Our target is small ribosomal subunit protein uS17 from archaea, a protein that sits in the small subunit of the ribosome and binds ribosomal RNA. The sequence used here may be only one domain of it.

Target sequence: MTKNIGLDVKAPDKECNDVNCPFHGNLPVRGQVFTGLVISNKMSATVVVKRTFEKLVTKYERYQKRQSKLHAHNPSCIDAKEGDIVKVAECRPLSKTKTFVVVEVV

The binder is a nanobody, a single antibody domain that reaches its target mainly through three loops, CDR1, CDR2 and CDR3. Its residues are numbered straight along the chain, not by an antibody scheme.

Starting binder sequence: QVQLQESGGGLVQAGGSLRLSCAASGSTDSIHNIDWDRQAPGKQRELVATILKSGKINYADSVKGRFTISRDNAKNTVYLQMNSLKPEDTAVYYCNADKKYSDDYFEGYWGQGTQVTVSS

In silico complex, binder last:
């Protein structure tokens, strides 16, 4: 049974048994949703998502804007892949560095 | 170091087409992906299209069916063919690249941007 998670996103068609899935498990999500690029999905149930924002230039020989990279939980019903454009939402810390969850593949 | 140079922007009437180019130079061997973003005045930067080193391509919903990203590996150049342009596509378009250092560490590079203006 796929839950309404209170966000304007398309719920996945597949079901899963992941307790950390916002649609099929027990993971509340916050109202902050952003779009990003999955740049790695090599880790178990986790993707690295690039978030583009207007950002500081470091003057230590790195004048390029740096983008935020974050770890997001990747429910198997969504199964985001490297190169996918995804929406992610903030959730409780699932690990030291993982406080986001994928909610939609765009 | 990677240097990116966008070109091909300009003024075009609605329904028209433009082709943007992003030429990459420098240490390009470890580039994992090249993306096109855009930013309209007063709006947040929006990811438009991406192409991975593997050749995998994805688009934002707002441009699917109208924009096509492609790559010429011999020239280290990525193109964005923009068709059926709308006034809403007016923005500065940025090419950016991520170099992969490890599975969870990437370093990003951006060009200076090219202005696209679509008149009604």

Now the site. On the target, the binder faces a group of strands carrying Leu37, Val38, Ile39, Ser40, Val48, Lys50, Lys69 and His71, with Gly83, Asp84 and Ile85 on another stretch. Loops add Lys42, Met43, Thr52, Phe53, Lys65, Glu82 and Thr97. So there is a greasy patch around Leu37 and Ile39, a basic area around Lys50 and Lys69, and an acidic spot at Glu82.

The starting binder lays CDR2 along Leu37, Glu82 and Gly83, while Asp35 of CDR1 and Asp98 of CDR3 both pair with target Lys50. Binder Phe106, also in CDR3, covers Ile39, Ser40 and Lys69.

Every structure and every outcome in this talk is computed; nothing has been measured. Each candidate is compared with the current lead, which at first is the starting binder.

## Candidate 1: Leu52Asp

We begin in CDR2, with the substitution Leu52Asp. For the binder carrying Leu52Asp, association with the target is predicted to be disfavored relative to the current lead, by a plain margin. In the lead, Leu52 rests against target Glu82 and Gly83. With aspartate there, the model gives no placement we can trust, so the new contacts can't be read. A likely reason is charge: the substitution brings a negative side chain to a spot beside the negative Glu82. The starting binder remains the current lead.

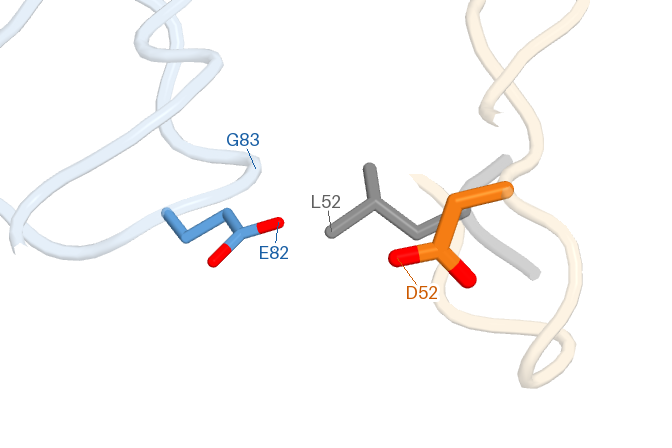
Close-up of Leu52Asp near target residues Glu82 and Gly83, with the old side chain in gray, the new one in orange and the target's residues in blue. Throughout, dashed lines are the polar contacts of just the one model drawn; only those that persist from model to model count as bonds in the text.

## Candidate 2: Leu52Phe

Same position, different chemistry: Leu52Phe. Following this substitution, the binder is predicted to bind the target far more strongly. Leu52 touches Glu82 and Gly83; Phe52 keeps both and also reaches Leu37 and Ile39. The larger, aromatic side chain probably covers more of the greasy patch. There are changes elsewhere too. Binder Asp98 now lies against Lys69, and Asp104 meets Met43 and makes a backbone hydrogen bond to His71, while His32, Arg45 and Leu47 each give up a contact. The binder with Phe52 becomes the current lead.

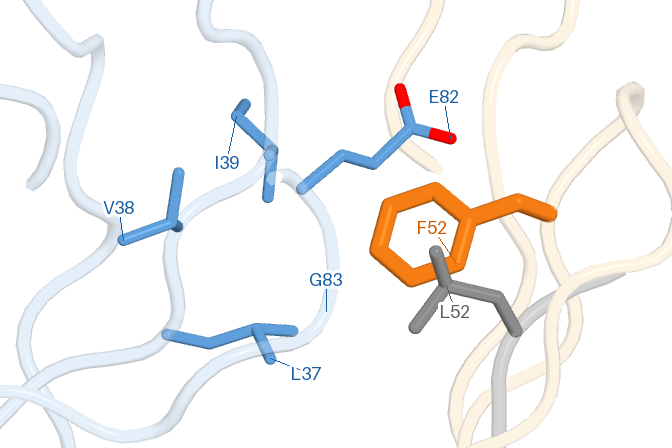
Close-up of Leu52Phe with target residues Leu37, Val38, Ile39, Glu82 and Gly83.

## Candidate 3: Asn96Gln

Over to CDR3, where the substitution is Asn96Gln. The mutation is predicted to spare affinity for the target, leaving it about level with the current lead. Asn96 makes a hydrogen bond to target Lys50, and Gln96 makes one as well. Both side chains end in the same amide group, which plausibly explains why the extra length matters little. With no gain to carry forward, the lead keeps Asn96.

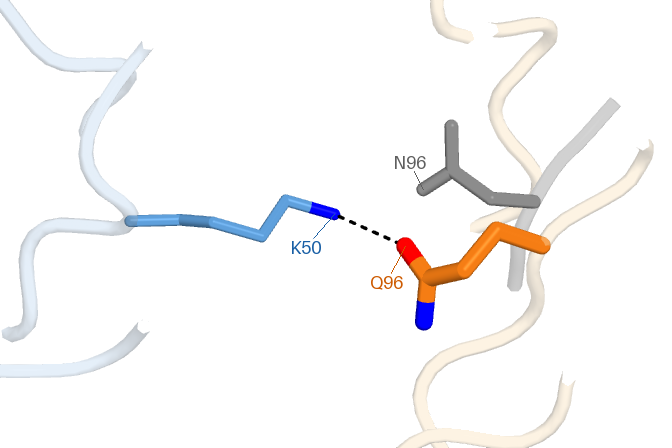
Close-up of Asn96Gln beside target residue Lys50.

## Candidate 4: Asn33Asp

In CDR1, we try Asn33Asp. For this candidate, binding to the target is predicted to be far lower. In the lead, Asn33 sits at the edge of the interface, with only slight contact to Ile39 and Lys50. The aspartate version has no reliably modelled position. The contacts don't explain this result: a negative charge near Lys50 might have been expected to help, and the prediction says otherwise. The lead is unchanged.

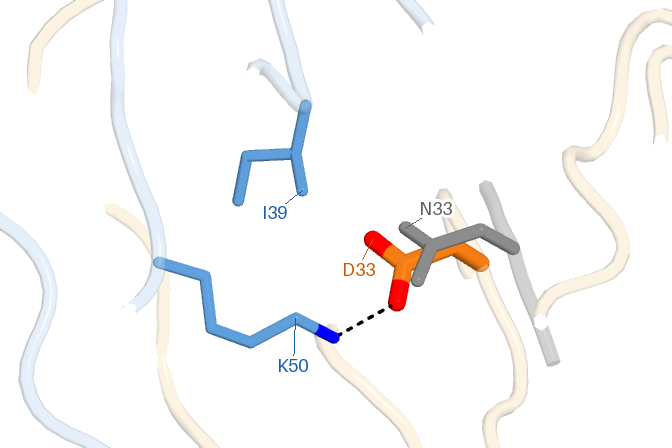
Close-up of Asn33Asp near target residues Ile39 and Lys50.

## Candidate 5: Phe52Gln with Asn58Leu

Here two CDR2 substitutions arrive together, Phe52Gln and Asn58Leu. If both are applied to the binder, binding is expected to go down sharply. Phe52 covers Leu37, Ile39, Glu82 and Gly83, while Asn58 only grazes Gly83 and Ile85. Neither replacement can be placed with confidence. Glutamine is polar and not aromatic, so it is probably a poor stand-in for phenylalanine over the greasy patch. Still, the pair was tested as a pair, and the loss can't be divided between them. Phe52 and Asn58 both stay.

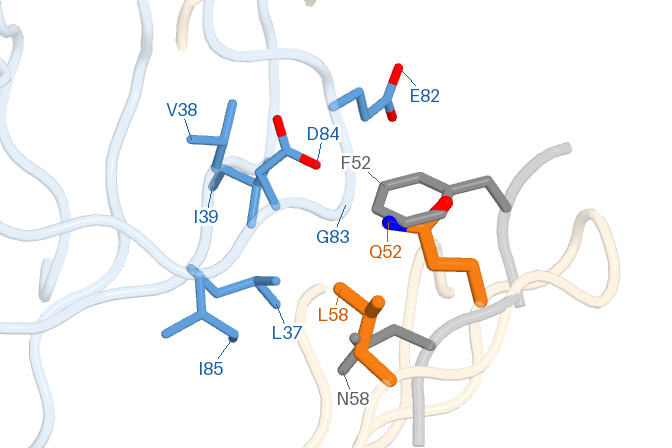
Close-up of Phe52Gln and Asn58Leu with target residues Leu37, Val38, Ile39, Glu82, Gly83, Asp84 and Ile85.

## Candidate 6: Asp35Glu with Phe106Ile

This pair spans two loops: Asp35Glu in CDR1 and Phe106Ile in CDR3. Affinity annotation (Asp35Glu, Phe106Ile): a large predicted decline from the current lead. Asp35 forms a salt bridge with target Lys50. Phe106 lies over Ile39, Ser40, Val48 and Lys69. In the new model, neither side chain has a dependable position. Glutamate keeps the charge but is longer; isoleucine stays greasy but loses the aromatic ring. Either change could be responsible, and this candidate can't tell us which. The lead carries on with Asp35 and Phe106.

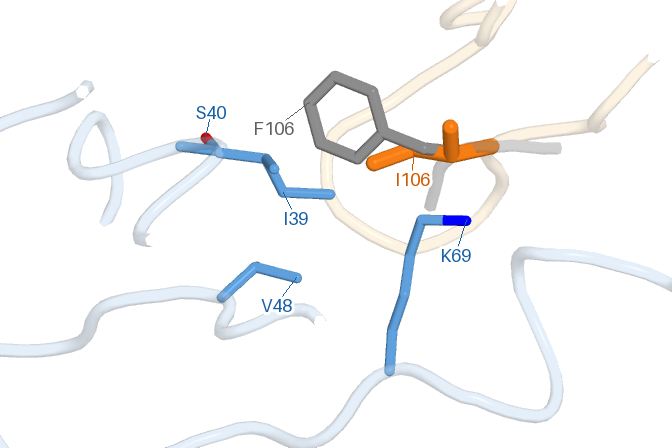
Close-up of Phe106Ile with target residues Ile39, Ser40, Val48 and Lys69.

## Candidate 7: Phe52Ile

Back to position 52 in CDR2, this time with Phe52Ile alone. For the binder carrying Phe52Ile, association with the target is predicted to be strongly disfavored relative to the current lead. Phe52 spans Leu37, Ile39, Glu82 and Gly83, and the model offers no trustworthy pose for Ile52 in its place. Isoleucine is just as greasy in character, so the likely shortfall is its smaller size and missing aromatic ring. Phe52 is retained.

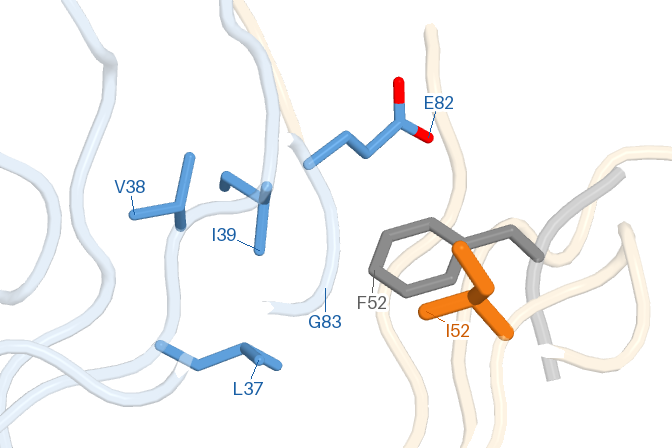
Close-up of Phe52Ile with target residues Leu37, Val38, Ile39, Glu82 and Gly83.

## Candidate 8: Phe52Leu with Ser54Asp

Two CDR2 substitutions again, Phe52Leu and Ser54Asp. Following them, this binder is predicted to bind the target far more weakly. Leu52 holds on to Glu82 and Gly83 but gives up Leu37 and Ile39. Ser54 has a hydrogen bond to Glu82, and Asp54 settles into no lasting contact with the target. The whole binder also shifts, and Asp98 loses its salt bridge with Lys69. An acid facing the acidic Glu82 is an unpromising match, but the two substitutions aren't separated here. The lead stands as before.

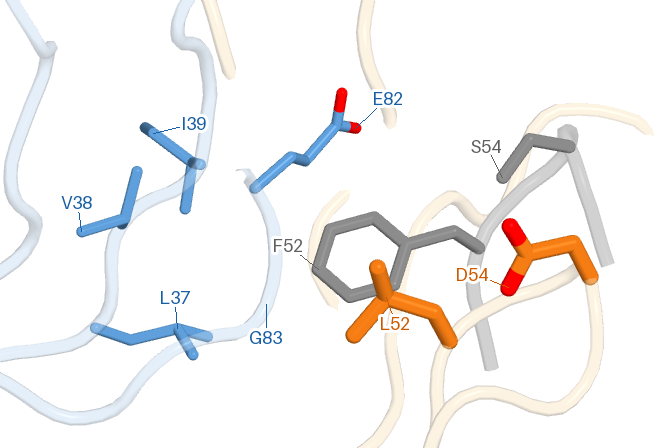
Close-up of Phe52Leu and Ser54Asp with target residues Leu37, Val38, Ile39, Glu82 and Gly83.

## Candidate 9: Asp98Ser

In CDR3, the substitution is Asp98Ser. The mutation is predicted to compromise affinity for the target, and by a large margin. In the lead, Asp98 lies against Lys50 and Lys69 and forms salt bridges with both. Ser98 has only faint contact with Ile39 and Lys50. The simplest inference is charge: serine is neutral and can't pair with two lysines as an acid does. Asp98 stays in the lead.

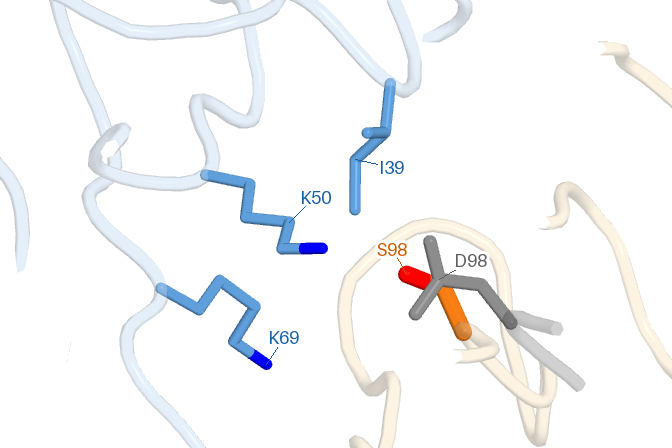
Close-up of Asp98Ser with target residues Ile39, Lys50 and Lys69.

## Candidate 10: Phe106Asp

Further along CDR3 we come to Phe106Asp. For this substitution, binding to the target is predicted to be far lower. Phe106 covers Ile39, Ser40, Val48 and Lys69, and the aspartate replacement has no position we can rely on. Lys69 is close by, so a new acid might look attractive on paper. More likely, a small charged group is a poor replacement for a broad greasy one against Ile39 and Val48. The lead goes forward with Phe106.

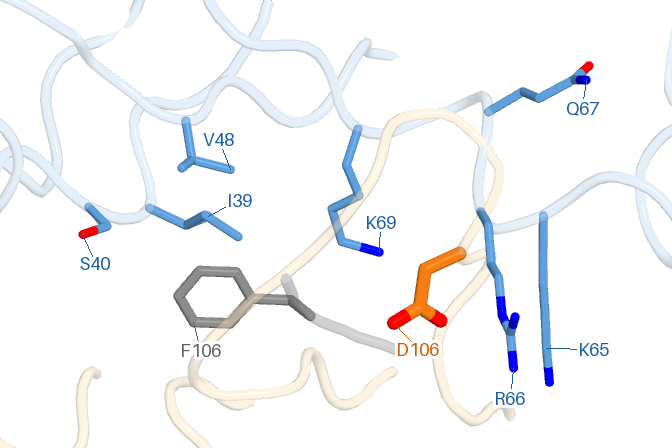
Close-up of Phe106Asp, laid onto the earlier design's pose, with target residues Ile39, Ser40, Val48, Lys65, Arg66, Gln67 and Lys69.

## Candidate 11: Thr50Tyr with Glu107Leu

Now Thr50Tyr in CDR2 together with Glu107Leu in CDR3. If both are applied, binding is expected to go down, plainly but not drastically. Thr50 touches Leu37. Tyr50 keeps that contact, adds Gly83 and gains a hydrogen bond to the backbone of Gly83. Glu107 is only marginally in contact with Lys69, whereas Leu107 moves onto Arg66. Meanwhile, binder His32 loses its hydrogen bond to Glu82. On contacts alone this looks like a fair trade, so they don't explain the predicted loss, and neither substitution can be singled out. Thr50 and Glu107 remain.

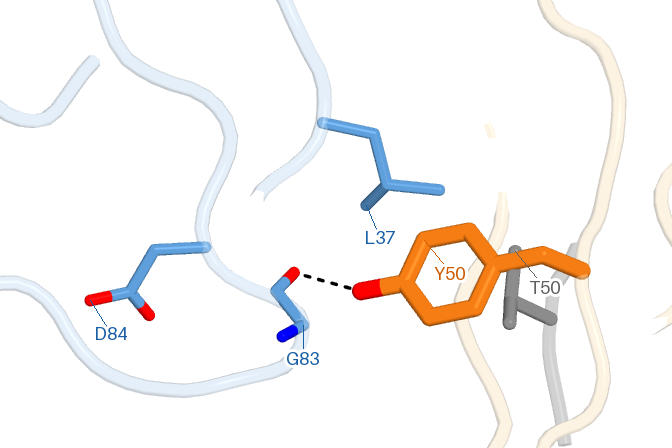
Close-up of Thr50Tyr with target residues Leu37, Gly83 and Asp84.

## Candidate 12: Phe52Tyr with Asp98Glu

This candidate combines Phe52Tyr in CDR2 with Asp98Glu in CDR3. Affinity annotation (Phe52Tyr, Asp98Glu): a large predicted decline from the current lead. Phe52 holds the patch of Leu37, Ile39, Glu82 and Gly83, and Asp98 pairs with Lys50 and Lys69. Neither new side chain is placed confidently. On paper both substitutions are conservative: one keeps the ring and adds a hydroxyl, the other keeps the charge and adds length. Which of them does the damage is left open here. The lead doesn't move.

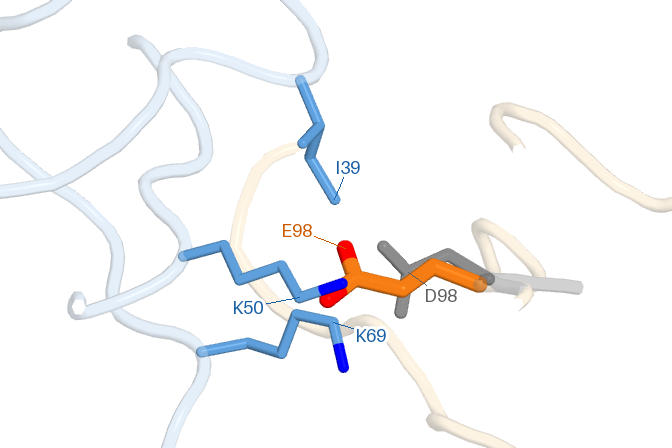
Close-up of Asp98Glu, laid onto the earlier design's pose, with target residues Ile39, Lys50 and Lys69.

## Candidate 13: His32Asn

We return to CDR1 for His32Asn. For the binder carrying His32Asn, association with the target is predicted to be favored over the current lead, by a plain margin. His32 makes hydrogen bonds to the backbone of Ile39 and to Glu82, and also rests against Ile39. Asn32 keeps only the bond to the Ile39 backbone, although binder Asp98 now touches Ile39. On balance, contacts are lost rather than gained, so they don't account for the improvement. Perhaps the smaller side chain is simply easier to accommodate. The binder with Phe52 and Asn32 is now the current lead.

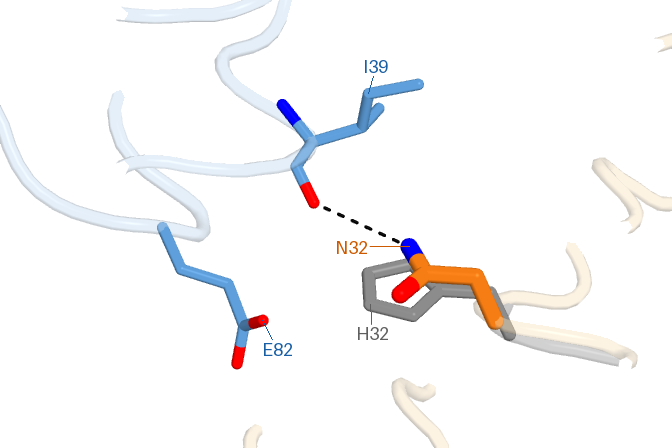
Close-up of His32Asn with target residues Ile39 and Glu82.

## Candidate 14: Phe52Leu

Phe52Leu comes back, now by itself and in the new lead. Following Phe52Leu, this binder is predicted to bind the target far more weakly. Leu52 keeps Ile39 and Glu82 but loses Leu37 and Gly83, and the backbone hydrogen bond from Asp104 to His71 disappears as well. The smaller, non-aromatic side chain probably covers too little of the patch. This also helps with the earlier pairing with Ser54Asp: the leucine alone is predicted to be very costly, though the share due to Asp54 stays unknown. Phe52 is kept.

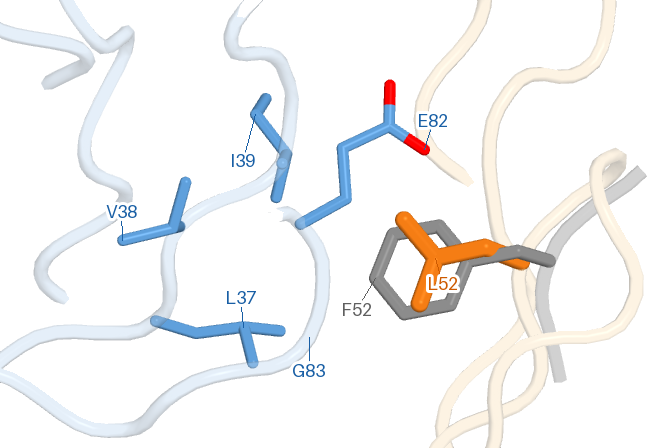
Close-up of Phe52Leu with target residues Leu37, Val38, Ile39, Glu82 and Gly83.

## Candidate 15: Tyr101Leu with Asp104Lys

Both substitutions here are in CDR3: Tyr101Leu and Asp104Lys. Together they are predicted to boost affinity for the target, again by a plain margin. Position 101 has no lasting contact with the target before or after. Asp104 touches Met43 and His71, with a backbone hydrogen bond to His71. Lys104 keeps all of that and adds Thr97, including a hydrogen bond. Binder Leu47 also picks up Leu37. The longer lysine side chain may be what reaches Thr97, but the two substitutions were never separated, so the credit stays shared. Both enter the current lead.

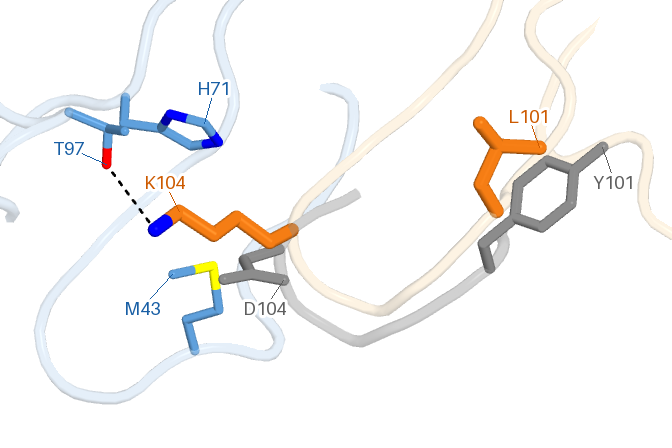
Close-up of Asp104Lys and Tyr101Leu with target residues Met43, His71 and Thr97.

## Candidate 16: Phe52Tyr

Phe52Tyr now gets its own test. For Phe52Tyr, binding to the target is predicted to be far lower. Phe52 lies across Leu37, Ile39, Glu82 and Gly83; Tyr52 has no dependable placement. The aromatic ring is still there, so the added polar hydroxyl is the likely problem. It follows that the tyrosine could largely account for the earlier loss alongside Asp98Glu, while the effect of Glu98 remains untested on its own. Phe52 holds its place.

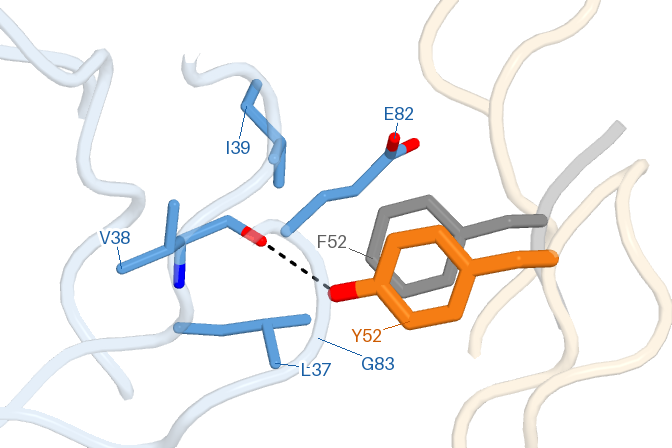
Close-up of Phe52Tyr with target residues Leu37, Val38, Ile39, Glu82 and Gly83.

## Candidate 17: Asp35Glu with Ser54Glu

Next, Asp35Glu in CDR1 joins Ser54Glu in CDR2. If both are applied to the binder, binding is expected to go down by a plain margin. Glu35 preserves the salt bridge with Lys50. At position 54, a hydrogen bond from serine to Glu82 gives way to two negative side chains near each other, and Leu47 loses its contact with Leu37. Repulsion at Glu82 is the more visible suspect, but the pair isn't split, so Glu35 isn't cleared. Asp35 and Ser54 stay in the lead.

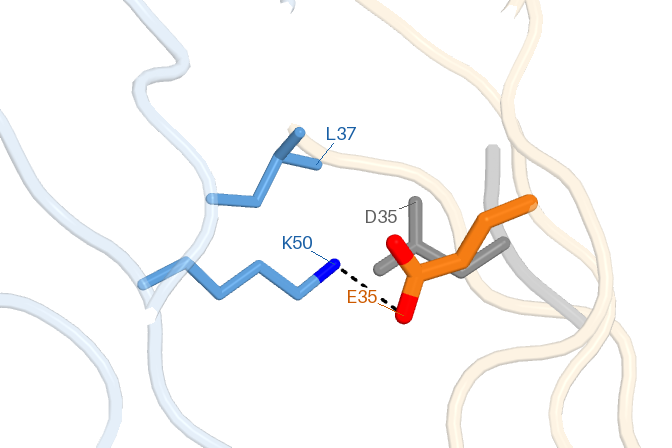
Close-up of Asp35Glu with target residues Leu37 and Lys50.

## Candidate 18: Ser54Thr with Lys104Arg

This one pairs Ser54Thr in CDR2 with Lys104Arg in CDR3. Affinity annotation (Ser54Thr, Lys104Arg): no predicted departure of note from the current lead. Thr54 keeps the hydrogen bond to Glu82. Arg104 still meets Met43 and His71, keeps its backbone bond to His71 and its hydrogen bond to Thr97, and gains a further one to His71. Each replacement resembles the original in charge and polarity, which probably explains the level result. The lead keeps Ser54 and Lys104.

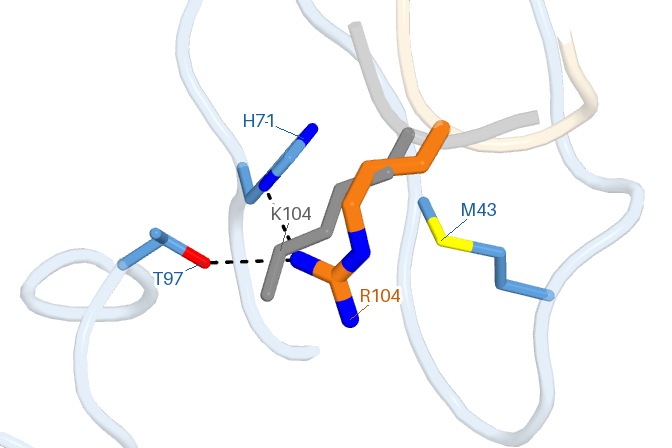
Close-up of Lys104Arg with target residues Met43, His71 and Thr97.

## The overall best

The best design is therefore the starting binder with Leu52Phe, His32Asn, Tyr101Leu and Asp104Lys. It is predicted to bind far better than the starting design, and its modelled interface carries moderate confidence.

Final binder sequence: QVQLQESGGGLVQAGGSLRLSCAASGSTDSINNIDWDRQAPGKQRELVATIFKSGKINYADSVKGRFTISRDNAKNTVYLQMNSLKPEDTAVYYCNADKKLSDKYFEGYWGQGTQVTVSS

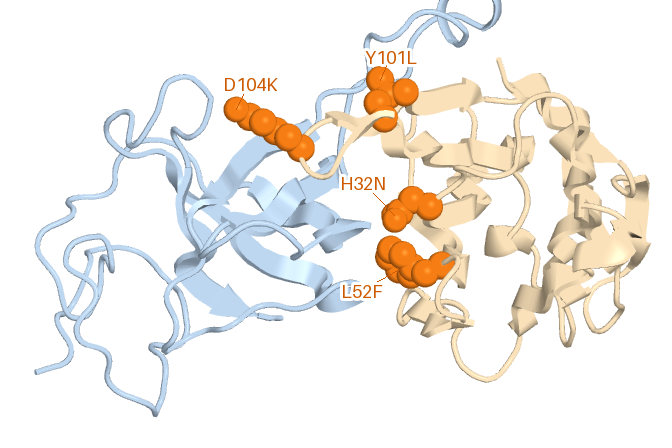
The whole final complex, with the target in pale blue, the binder in pale orange and the side chains that differ from the start shown as orange spheres.

## What this target wants from a binder

The predictions favor a phenylalanine at binder position 52, set against target Leu37, Ile39, Glu82 and Gly83. This is the best-supported lesson. Leucine, isoleucine and tyrosine each fall well short on their own, aspartate did worse than the original leucine, and glutamine failed in a pair. The spot appears to want a side chain that is large, aromatic and free of polar groups.

Position 98 should carry an acid for Lys50 and Lys69. Serine is predicted to be much worse, and glutamate is unresolved. Asp35 also pairs with Lys50, and glutamate there appeared only in losing pairs, so aspartate is the safer choice. More acid isn't automatically better, as Asn33Asp shows. At position 96, either amide side chain seems to serve Lys50.

At position 106, phenylalanine over Ile39, Ser40 and Val48 is favored. Aspartate is clearly disfavored there, while isoleucine is doubtful because it was tested only in company.

Near Glu82, position 54 does well with a small hydroxyl side chain, serine or threonine. Acids there came only in losing pairs, but like charge is a sensible thing to avoid. At position 32, asparagine is preferred to histidine, for reasons the contacts don't reveal.

Finally, position 104 suits a long basic side chain that reaches His71 and Thr97. Lysine arrived together with Tyr101Leu, so its own contribution is uncertain, and arginine looks equivalent in the one pair that tested it. All of this is what the models favor, and whether any of these binders truly binds is still unknown.